Student: The target is a bacterial pyridoxamine 5'-phosphate oxidase N-terminal domain-containing protein: MDPNTEALLQALLTGTPVAALGTLHEGAPFVSMAPVVPAPDGAGFLIHVSRLAQHTRDLLADARMSLMLVAPLTEGQDPLALPRLTLQGMAEEIPAGSGAHAAAAEAYLARFPQAELTLGLGDFSFFLLRPAAGRLVLGFGRALSLDASQIRTALSGVR

The starting minibinder has 63 residues: SEERERIERLGRKMKRKYFKKHPELKRQYKEKVREGIIKSDRSFLDFFLKKFFGQSLDEFKKQ

Predicted structure:
């Protein structure tokens, strides 16, 4: 991946604090919004979600997920030229009381300090959304398929 | 129902943890109980979600 493309990918990964989250509800596609944080080890994205919400119940029943990160539309820009990233992979719940949970909480609070109110509540869980594949679109005719290694490299570079 | 019991249990746990962490807000809670806004552990959860997530309990469940 050339340096300019890598930089744009990294800008999407860091500059998109809310993402569209795709889950499967009884086999049907469901889309919701989730705040996201790059995981400190570069393994994927962190979300902090309640078992009361449908997307959380979906992930517990079927770990397959997708994420969509979209650059903001600016005045005069063609929507089909918006830089955007689709990721597909698996969600895994981070065990409460683990070192991974402590690291996730620290990273999440750094981006979203208001989440302190929910961190002690046992019905909220951290999930690691681990990408296996992605598609980066930079504009008409500029698109790149990403494997898990390329995504991990890009996430590790944004620290 | 199982869902109703889970919601009441979460509301109770959330209330306990909220006031352990924020004892200074207990007066506001007592006023909301007196006003009839908070009547149960479910209604406390609804109040909490509206205050900190901008969503009712019913809205929150559907996301």
């Amino acid at each position: 991946m050339d340096p300019n493309t890598e930089a744009l990918l990294q800008a999407l990964l860091t500059g998109t604090p809310v993402a569209a989250l795709g889950t499967l509800h009884e086999g049907a596609p469901f889309v919701s919004m989730a705040p996201v944080v790059p995981a400190p080890d570069g393994a994927g994205f962190l979300i902090h979600v309640s078992r009361l919400a449908q997307h959380t119940r979906d992930l517990l029943a079927d770990a397959r997920m997708s994420l969509m990160l979209v650059a903001p539309l600016t005045e005069g820009q063609d929507p089909l030229a918006l830089p955007r990233l689709t990721l597909q992979g698996m969600a895994e719940e981070i065990p409460a009381g683990s070192g991974a949970h402590a690291a996730a909480a620290e990273a999440y609070l750094a981006r979203f300090p208001q989440a302190e109110l929910t961190l002690g509540l046992g019905d909220f869980s951290f999930f690691l959304l681990r990408p296996a594949a992605g598609r980066l679109v930079l504009g008409f005719g500029r698109a790149l398929s990403l494997d898990a290694s390329q995504i991990r490299t890009a996430l590790s570079g944004v620290r | 129902s199982e869902e109703r019991e889970r919601i009441e249990r979460l509301g109770r746990k959330m209330k306990r943890k909220y006031f352990k962490k924020h004892p200074e807000l207990k007066r506001q809670y007592k006023e909301k109980v007196r006003e009839g806004i908070i009547k149960s552990d479910r209604s406390f959860l609804d109040f909490f979600l509206k205050k900190f997530f901008g969503q009712s309990l019913d809205e929150f469940k559907k996301q």

Where do they meet?

Tutor: The binder's first and third helices cover a largely hydrophobic patch of target Leu117, Thr118, Leu121 and Phe124. Its first and fourth helices meet target Leu52, and its tail makes backbone hydrogen bonds with target Gln54 and His55. All structures and outcomes here are a model's predictions, plausible but untested by experiment.

Student: Take Lys17→Ser with Phe52→Tyr. Binder Lys17, in the first helix, grazes target Gly120 and Leu121; Phe52, in the third, rests on target Leu117.

Tutor: Predicted binding is about the same, so neither edit stays. Tyr52 keeps the contact. Binder Lys21 loses its salt bridge to target Glu116, perhaps offset by a new hydrogen bond to target Arg57.

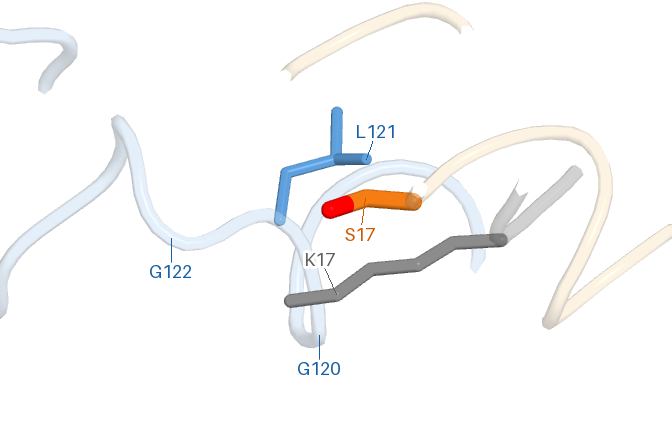
Lys17→Ser near target Gly120 and Leu121, with the old side chain gray, the new orange and the target blue. Each close-up shows one of several predicted models, with close polar atoms joined by dashes; only those that persist from model to model count as bonds in the text.

Student: What about Ile7→Met and Leu57→Trp? Ile7 lies against target Leu52, which Leu57, in the fourth helix, only brushes.

Tutor: This variant is predicted to bind worse, with no reliable placement. The longer or bulkier side chains may crowd that leucine.

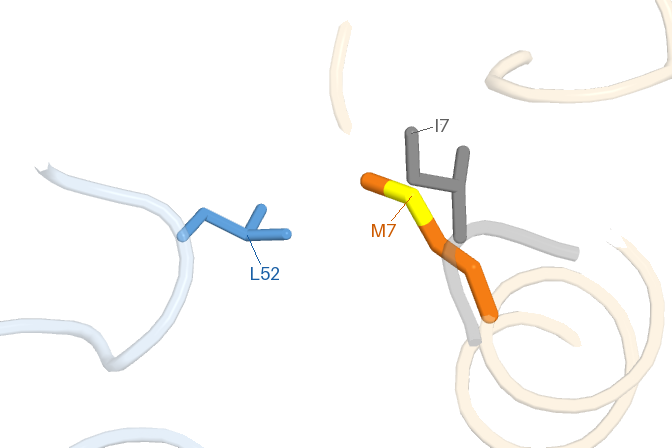
Ile7→Met beside target Leu52, overlaid on the earlier pose.

Student: And Phe52→Val, against target Leu117, with Gln63→Lys, where the tail bonds to target Gln54 and His55?

Tutor: It is predicted to bind more weakly. Its position is uncertain, but valine may cover Leu117 less well than a ring.

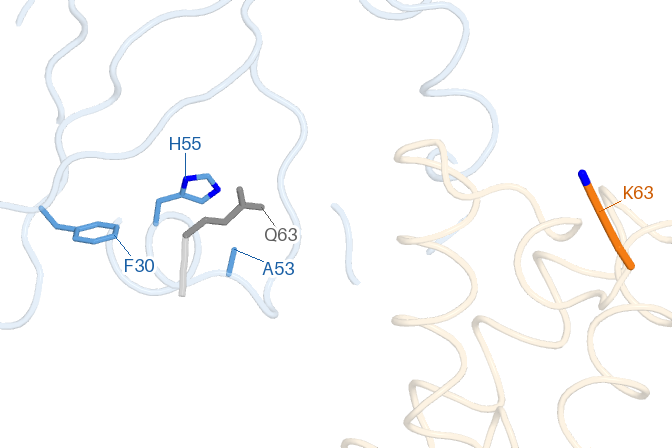
Gln63→Lys near target Phe30 and His55, overlaid on the earlier pose.

Student: Binder Leu10 touches target Leu52 and Asp123. Suppose Leu10→Lys accompanies Gln63→Trp, beside target His55?

Tutor: Worse binding is predicted, without a dependable pose. Burying a charge beside the target's leucine could be costly.

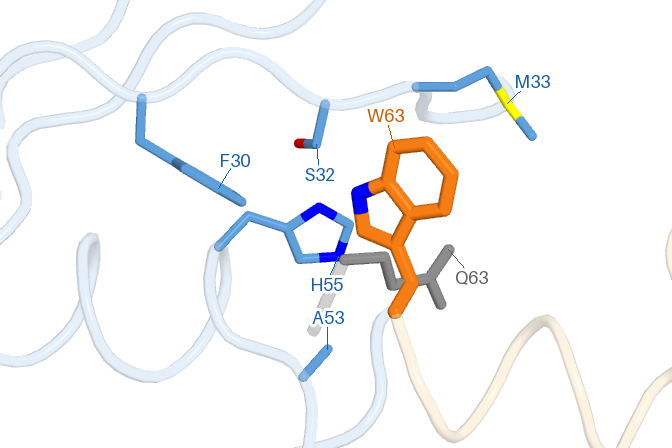
Gln63→Trp near target Phe30, Met33 and His55.

Student: How about His22→Phe and Lys62→Arg? The loop histidine skims target Leu117, and the lysine skims target Phe30 and Gln54.

Tutor: The pair is predicted to bind worse. No clear pose emerges, and such faint contacts don't explain why.

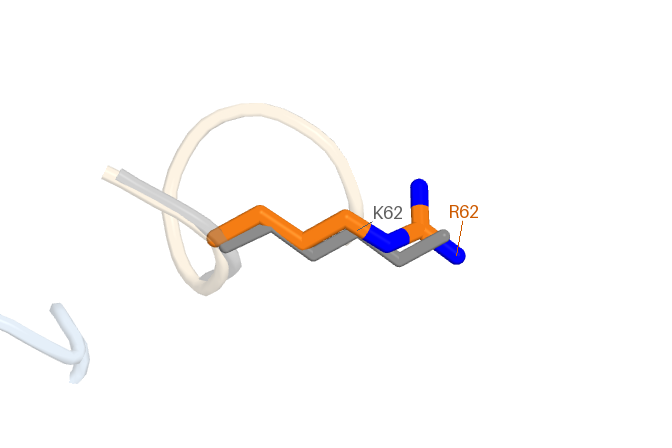
Lys62→Arg, with no target residue close enough to draw.

Student: What of Met14→Val and Lys61→Trp? Met14 lies on target Leu121 and Phe124, while Lys61 bonds through its backbone to target Gln54.

Tutor: Predicted binding weakens, and placement is unsure. Valine's shorter reach or tryptophan's bulk could be responsible.

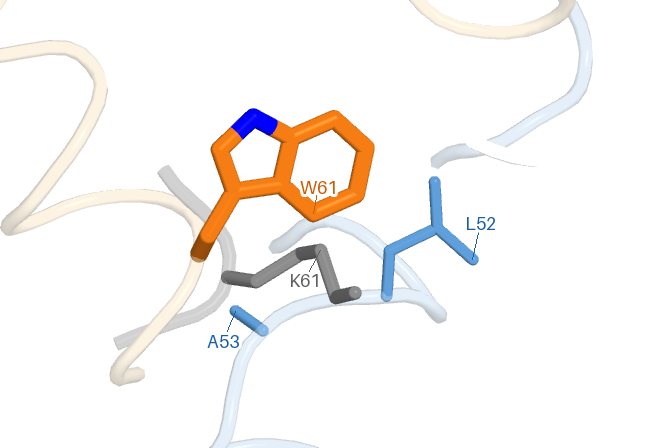
Lys61→Trp near target Leu52 and Ala53.

Student: And Lys61→Phe with Gln63→Trp, changing both residues that bond to target Gln54?

Tutor: That is predicted to bind worse, with no settled pose. Large rings might hinder the tail's backbone pairing.

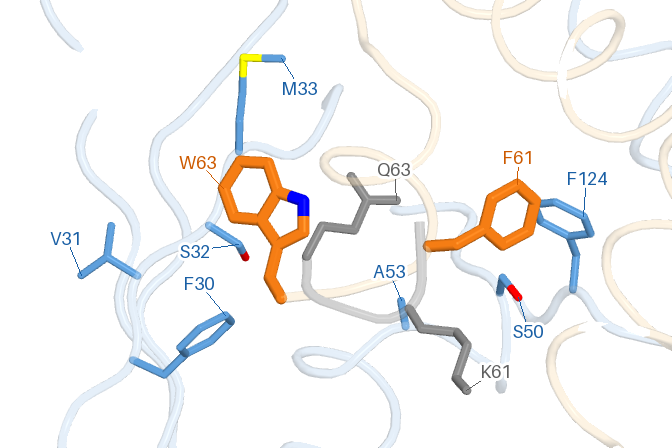
Lys61→Phe and Gln63→Trp near target Phe30, Met33 and Ala53.

Student: What about Met14→His, over target Leu121 and Phe124, with Phe48→Tyr, where the third helix meets target Leu117 and Thr118?

Tutor: It is predicted to bind more weakly. The new contacts are uncertain, but both edits add polar groups that this greasy patch may leave without partners.

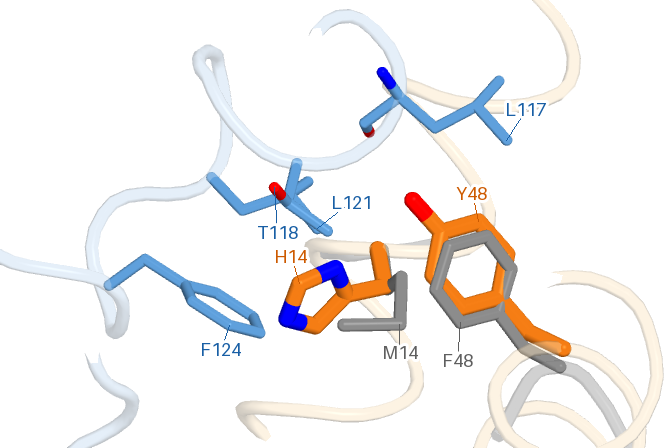
Met14→His and Phe48→Tyr near target Leu117 and Leu121, overlaid on the earlier pose.

Student: Consider Leu10→His and Phe60→Leu. Both old residues touch target Leu52, and Phe60, in the fourth helix, also meets target Ser50.

Tutor: The prediction is worse binding, with no trustworthy placement. Thinner hydrophobic cover over target Leu52 is a possible cause.

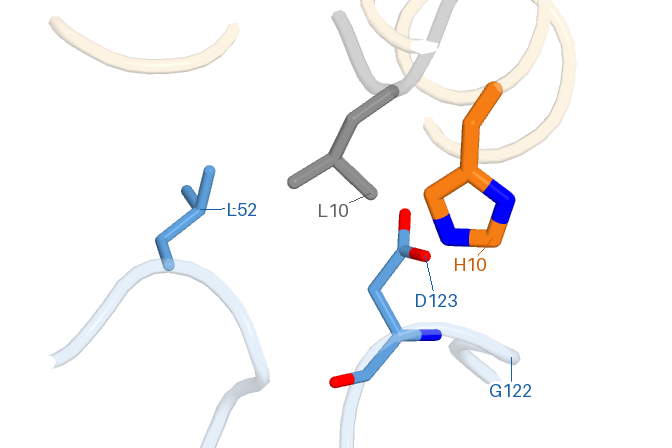
Leu10→His near target Leu52 and Asp123, overlaid on the earlier pose.

Student: What about Tyr18→Asn with Phe52→Tyr? Tyr18, in the first helix, has no steady contact, while Phe52 rests on target Leu117.

Tutor: This is predicted to bind far more tightly and becomes the best design so far. Asn18 touches target Leu117 and hydrogen-bonds to its backbone, while Tyr52 additionally reaches target Gln114. Tyr52 brought no gain alongside Ser17, which suggests the short amide matters, though neither edit appears alone.

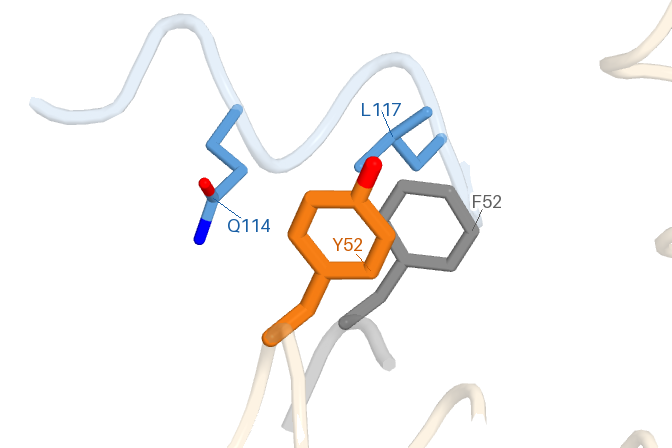
Phe52→Tyr beside target Gln114 and Leu117.

Student: From there, what do Lys61→Ile and Lys62→Asn do? Lys61 bonds to target Gln54, which Lys62 grazes.

Tutor: The variant is predicted to bind far worse. The backbone bond survives, but binder Phe53 loses contact with target Phe124. Both replacements favor helices less than lysine does, so the packing may shift.

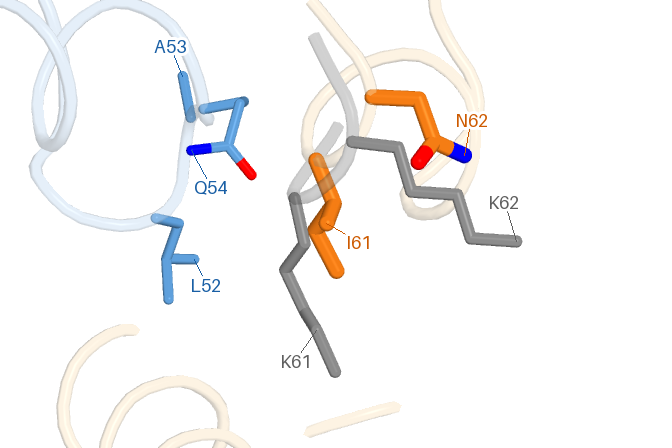
Lys61→Ile and Lys62→Asn near target Leu52, Ala53 and Gln54.

Student: And Lys61→Ile with Phe60→Leu, replacing the ring on target Ser50 and Leu52?

Tutor: Much weaker binding is predicted, with no reliable pose. Each edit has appeared in another weakened variant, so either could contribute.

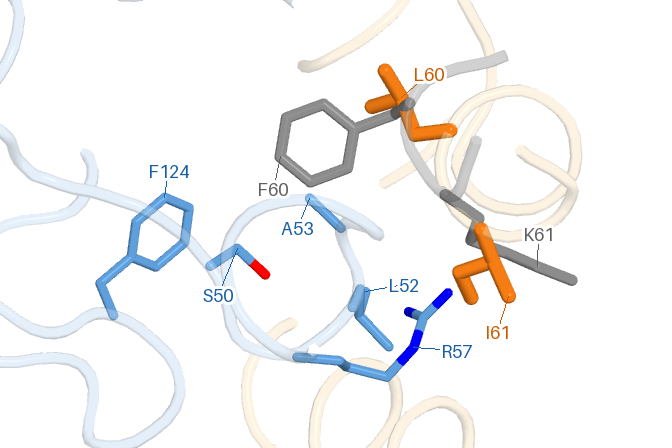
Phe60→Leu and Lys61→Ile near target Ser50 and Leu52, overlaid on the earlier pose.

Student: How about Lys13→Glu and Met14→Ile? Lys13 brushes target Leu121, and Met14 lies on target Leu121 and Phe124.

Tutor: This is predicted to bind better, and both edits join the best design so far. The new residues only graze Leu121, but binder Lys17 gains a salt bridge to target Glu116 while leaving Thr118. The benefit may be indirect, through repositioning that lysine.

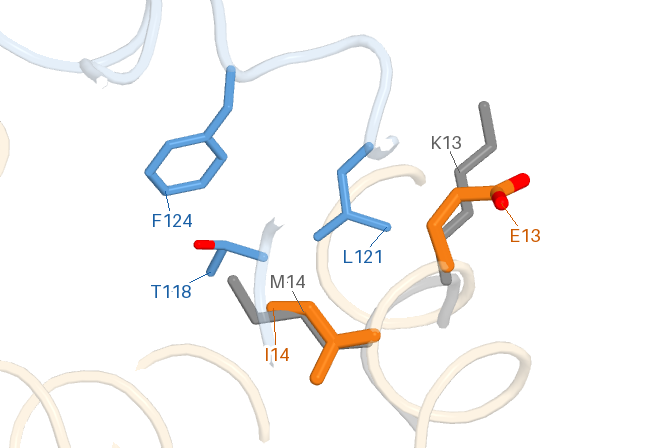
Lys13→Glu and Met14→Ile near target Thr118, Leu121 and Phe124.

Student: What of Asn18→Ser and Tyr52→Val? Both old residues touch target Leu117, and Tyr52 also contacts target Gln114.

Tutor: It is predicted to bind more weakly. Ser18 keeps the hydrogen bond but loses the packing, and Val52 no longer reaches Gln114. The smaller side chains probably cover too little surface.

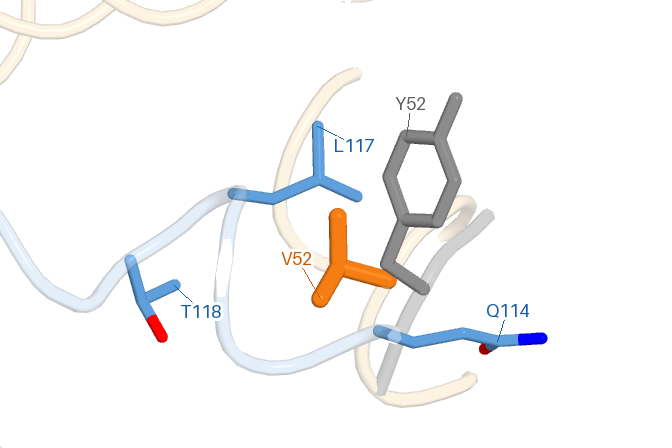
Tyr52→Val near target Gln114, Leu117 and Thr118.

Student: And Ile7→Val, on target Leu52, with Lys17→Thr? Besides its salt bridge, Lys17 bonds to the backbone of target Glu116 and Leu119.

Tutor: Predicted binding is essentially unchanged, so neither is kept. Val7 holds its contact, while Thr17 retains only target Leu121. New packing by binder Leu10, Glu13 and Ile14 may compensate for the lost bonds.

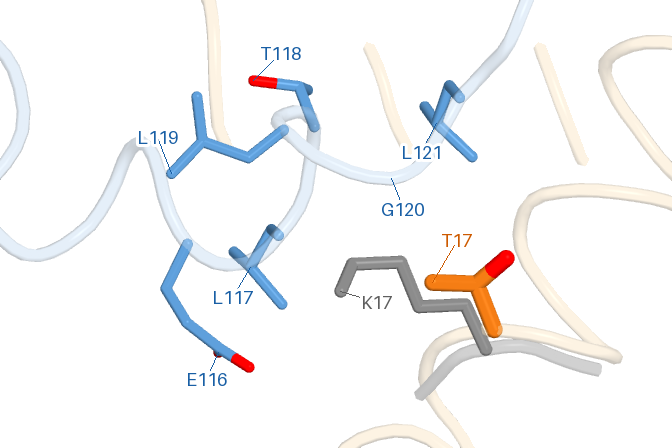
Lys17→Thr near target Glu116, Leu119 and Leu121.

Student: Consider Arg6→Tyr and Phe48→Met. Arg6 touches target Arg51 and Leu52 and forms a salt bridge with Asp123; Phe48 covers target Leu117 and Thr118.

Tutor: This is predicted to bind far worse. Tyr6 trades the salt bridge for a hydrogen bond, and Met48 merely brushes target Leu121. Losing either the charge pair or the ring's packing could explain it.

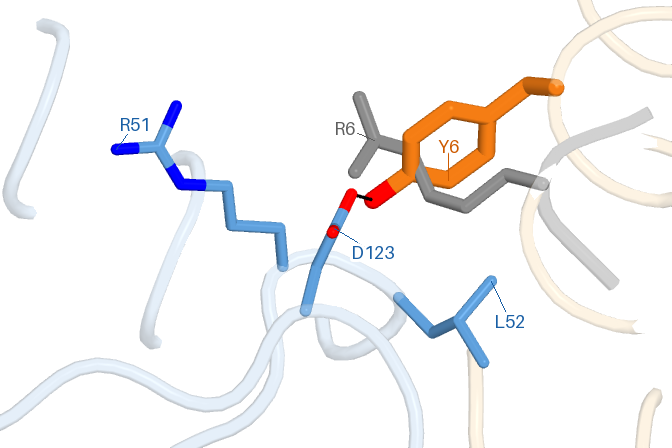
Arg6→Tyr near target Arg51, Leu52 and Asp123.

Student: What about Arg6→Lys, at that salt bridge, with Phe53→Glu, where the third helix sits on target Thr118 and Phe124?

Tutor: Predicted binding is much weaker. Lys6 hardly reaches target Asp123, and Glu53 makes no lasting contact. Lysine is shorter than arginine, and a carboxylate probably suits the hydrophobic patch poorly.

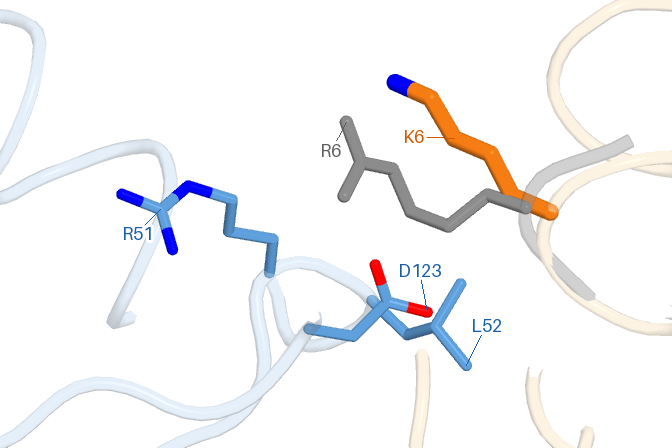
Arg6→Lys near target Arg51, Leu52 and Asp123.

Student: And Asn18→Tyr, at the bond to target Leu117, with Phe60→Leu, on target Ser50 and Leu52?

Tutor: It is predicted to bind far more weakly. Both positions keep their partners, so local contacts don't explain it. Binder Arg6 and Leu10 lose packing on target Asp123 and Phe124 respectively, so the first helix may shift.

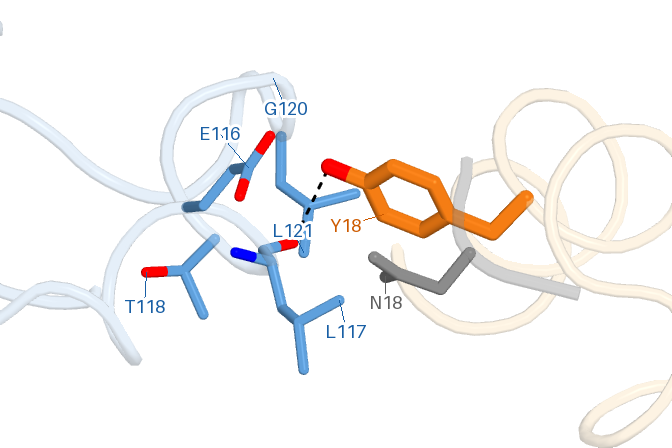
Asn18→Tyr near target Leu117 and Leu121.

Student: Which design is best overall?

Tutor: The one carrying Lys13→Glu, Met14→Ile, Tyr18→Asn and Phe52→Tyr: SEERERIERLGREIKRKNFKKHPELKRQYKEKVREGIIKSDRSFLDFFLKKYFGQSLDEFKKQ

It is predicted to bind far better than the start, with a confidently modelled interface.

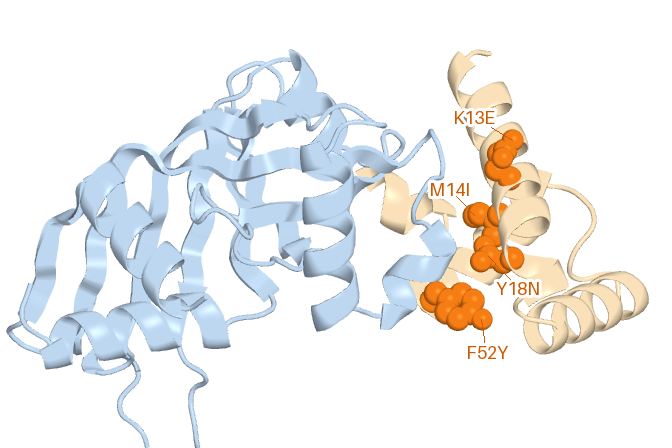
The final complex, with the target pale blue, the binder pale orange and the changed side chains as orange spheres.

Student: So what does this target want from a binder?

Tutor: The predictions favor aromatic rings at binder positions 48, 52 and 53 over target Leu117, Thr118 and Phe124, with hydrophobic Leu10 nearby. Binder Phe60 and a branched hydrophobic residue at 7 cover target Leu52. Around this core, they favor binder Asn18 bonding to the target backbone, Arg6 pairing with target Asp123, and a polar tail whose backbone meets target Gln54 and His55. Binder Lys17 looks replaceable.

Since the edits come in pairs, single positions remain inferences. Still, the predictions argue against charges at binder positions 10 and 53, smaller replacements for the rings, and bulky hydrophobic residues at 61 and 63.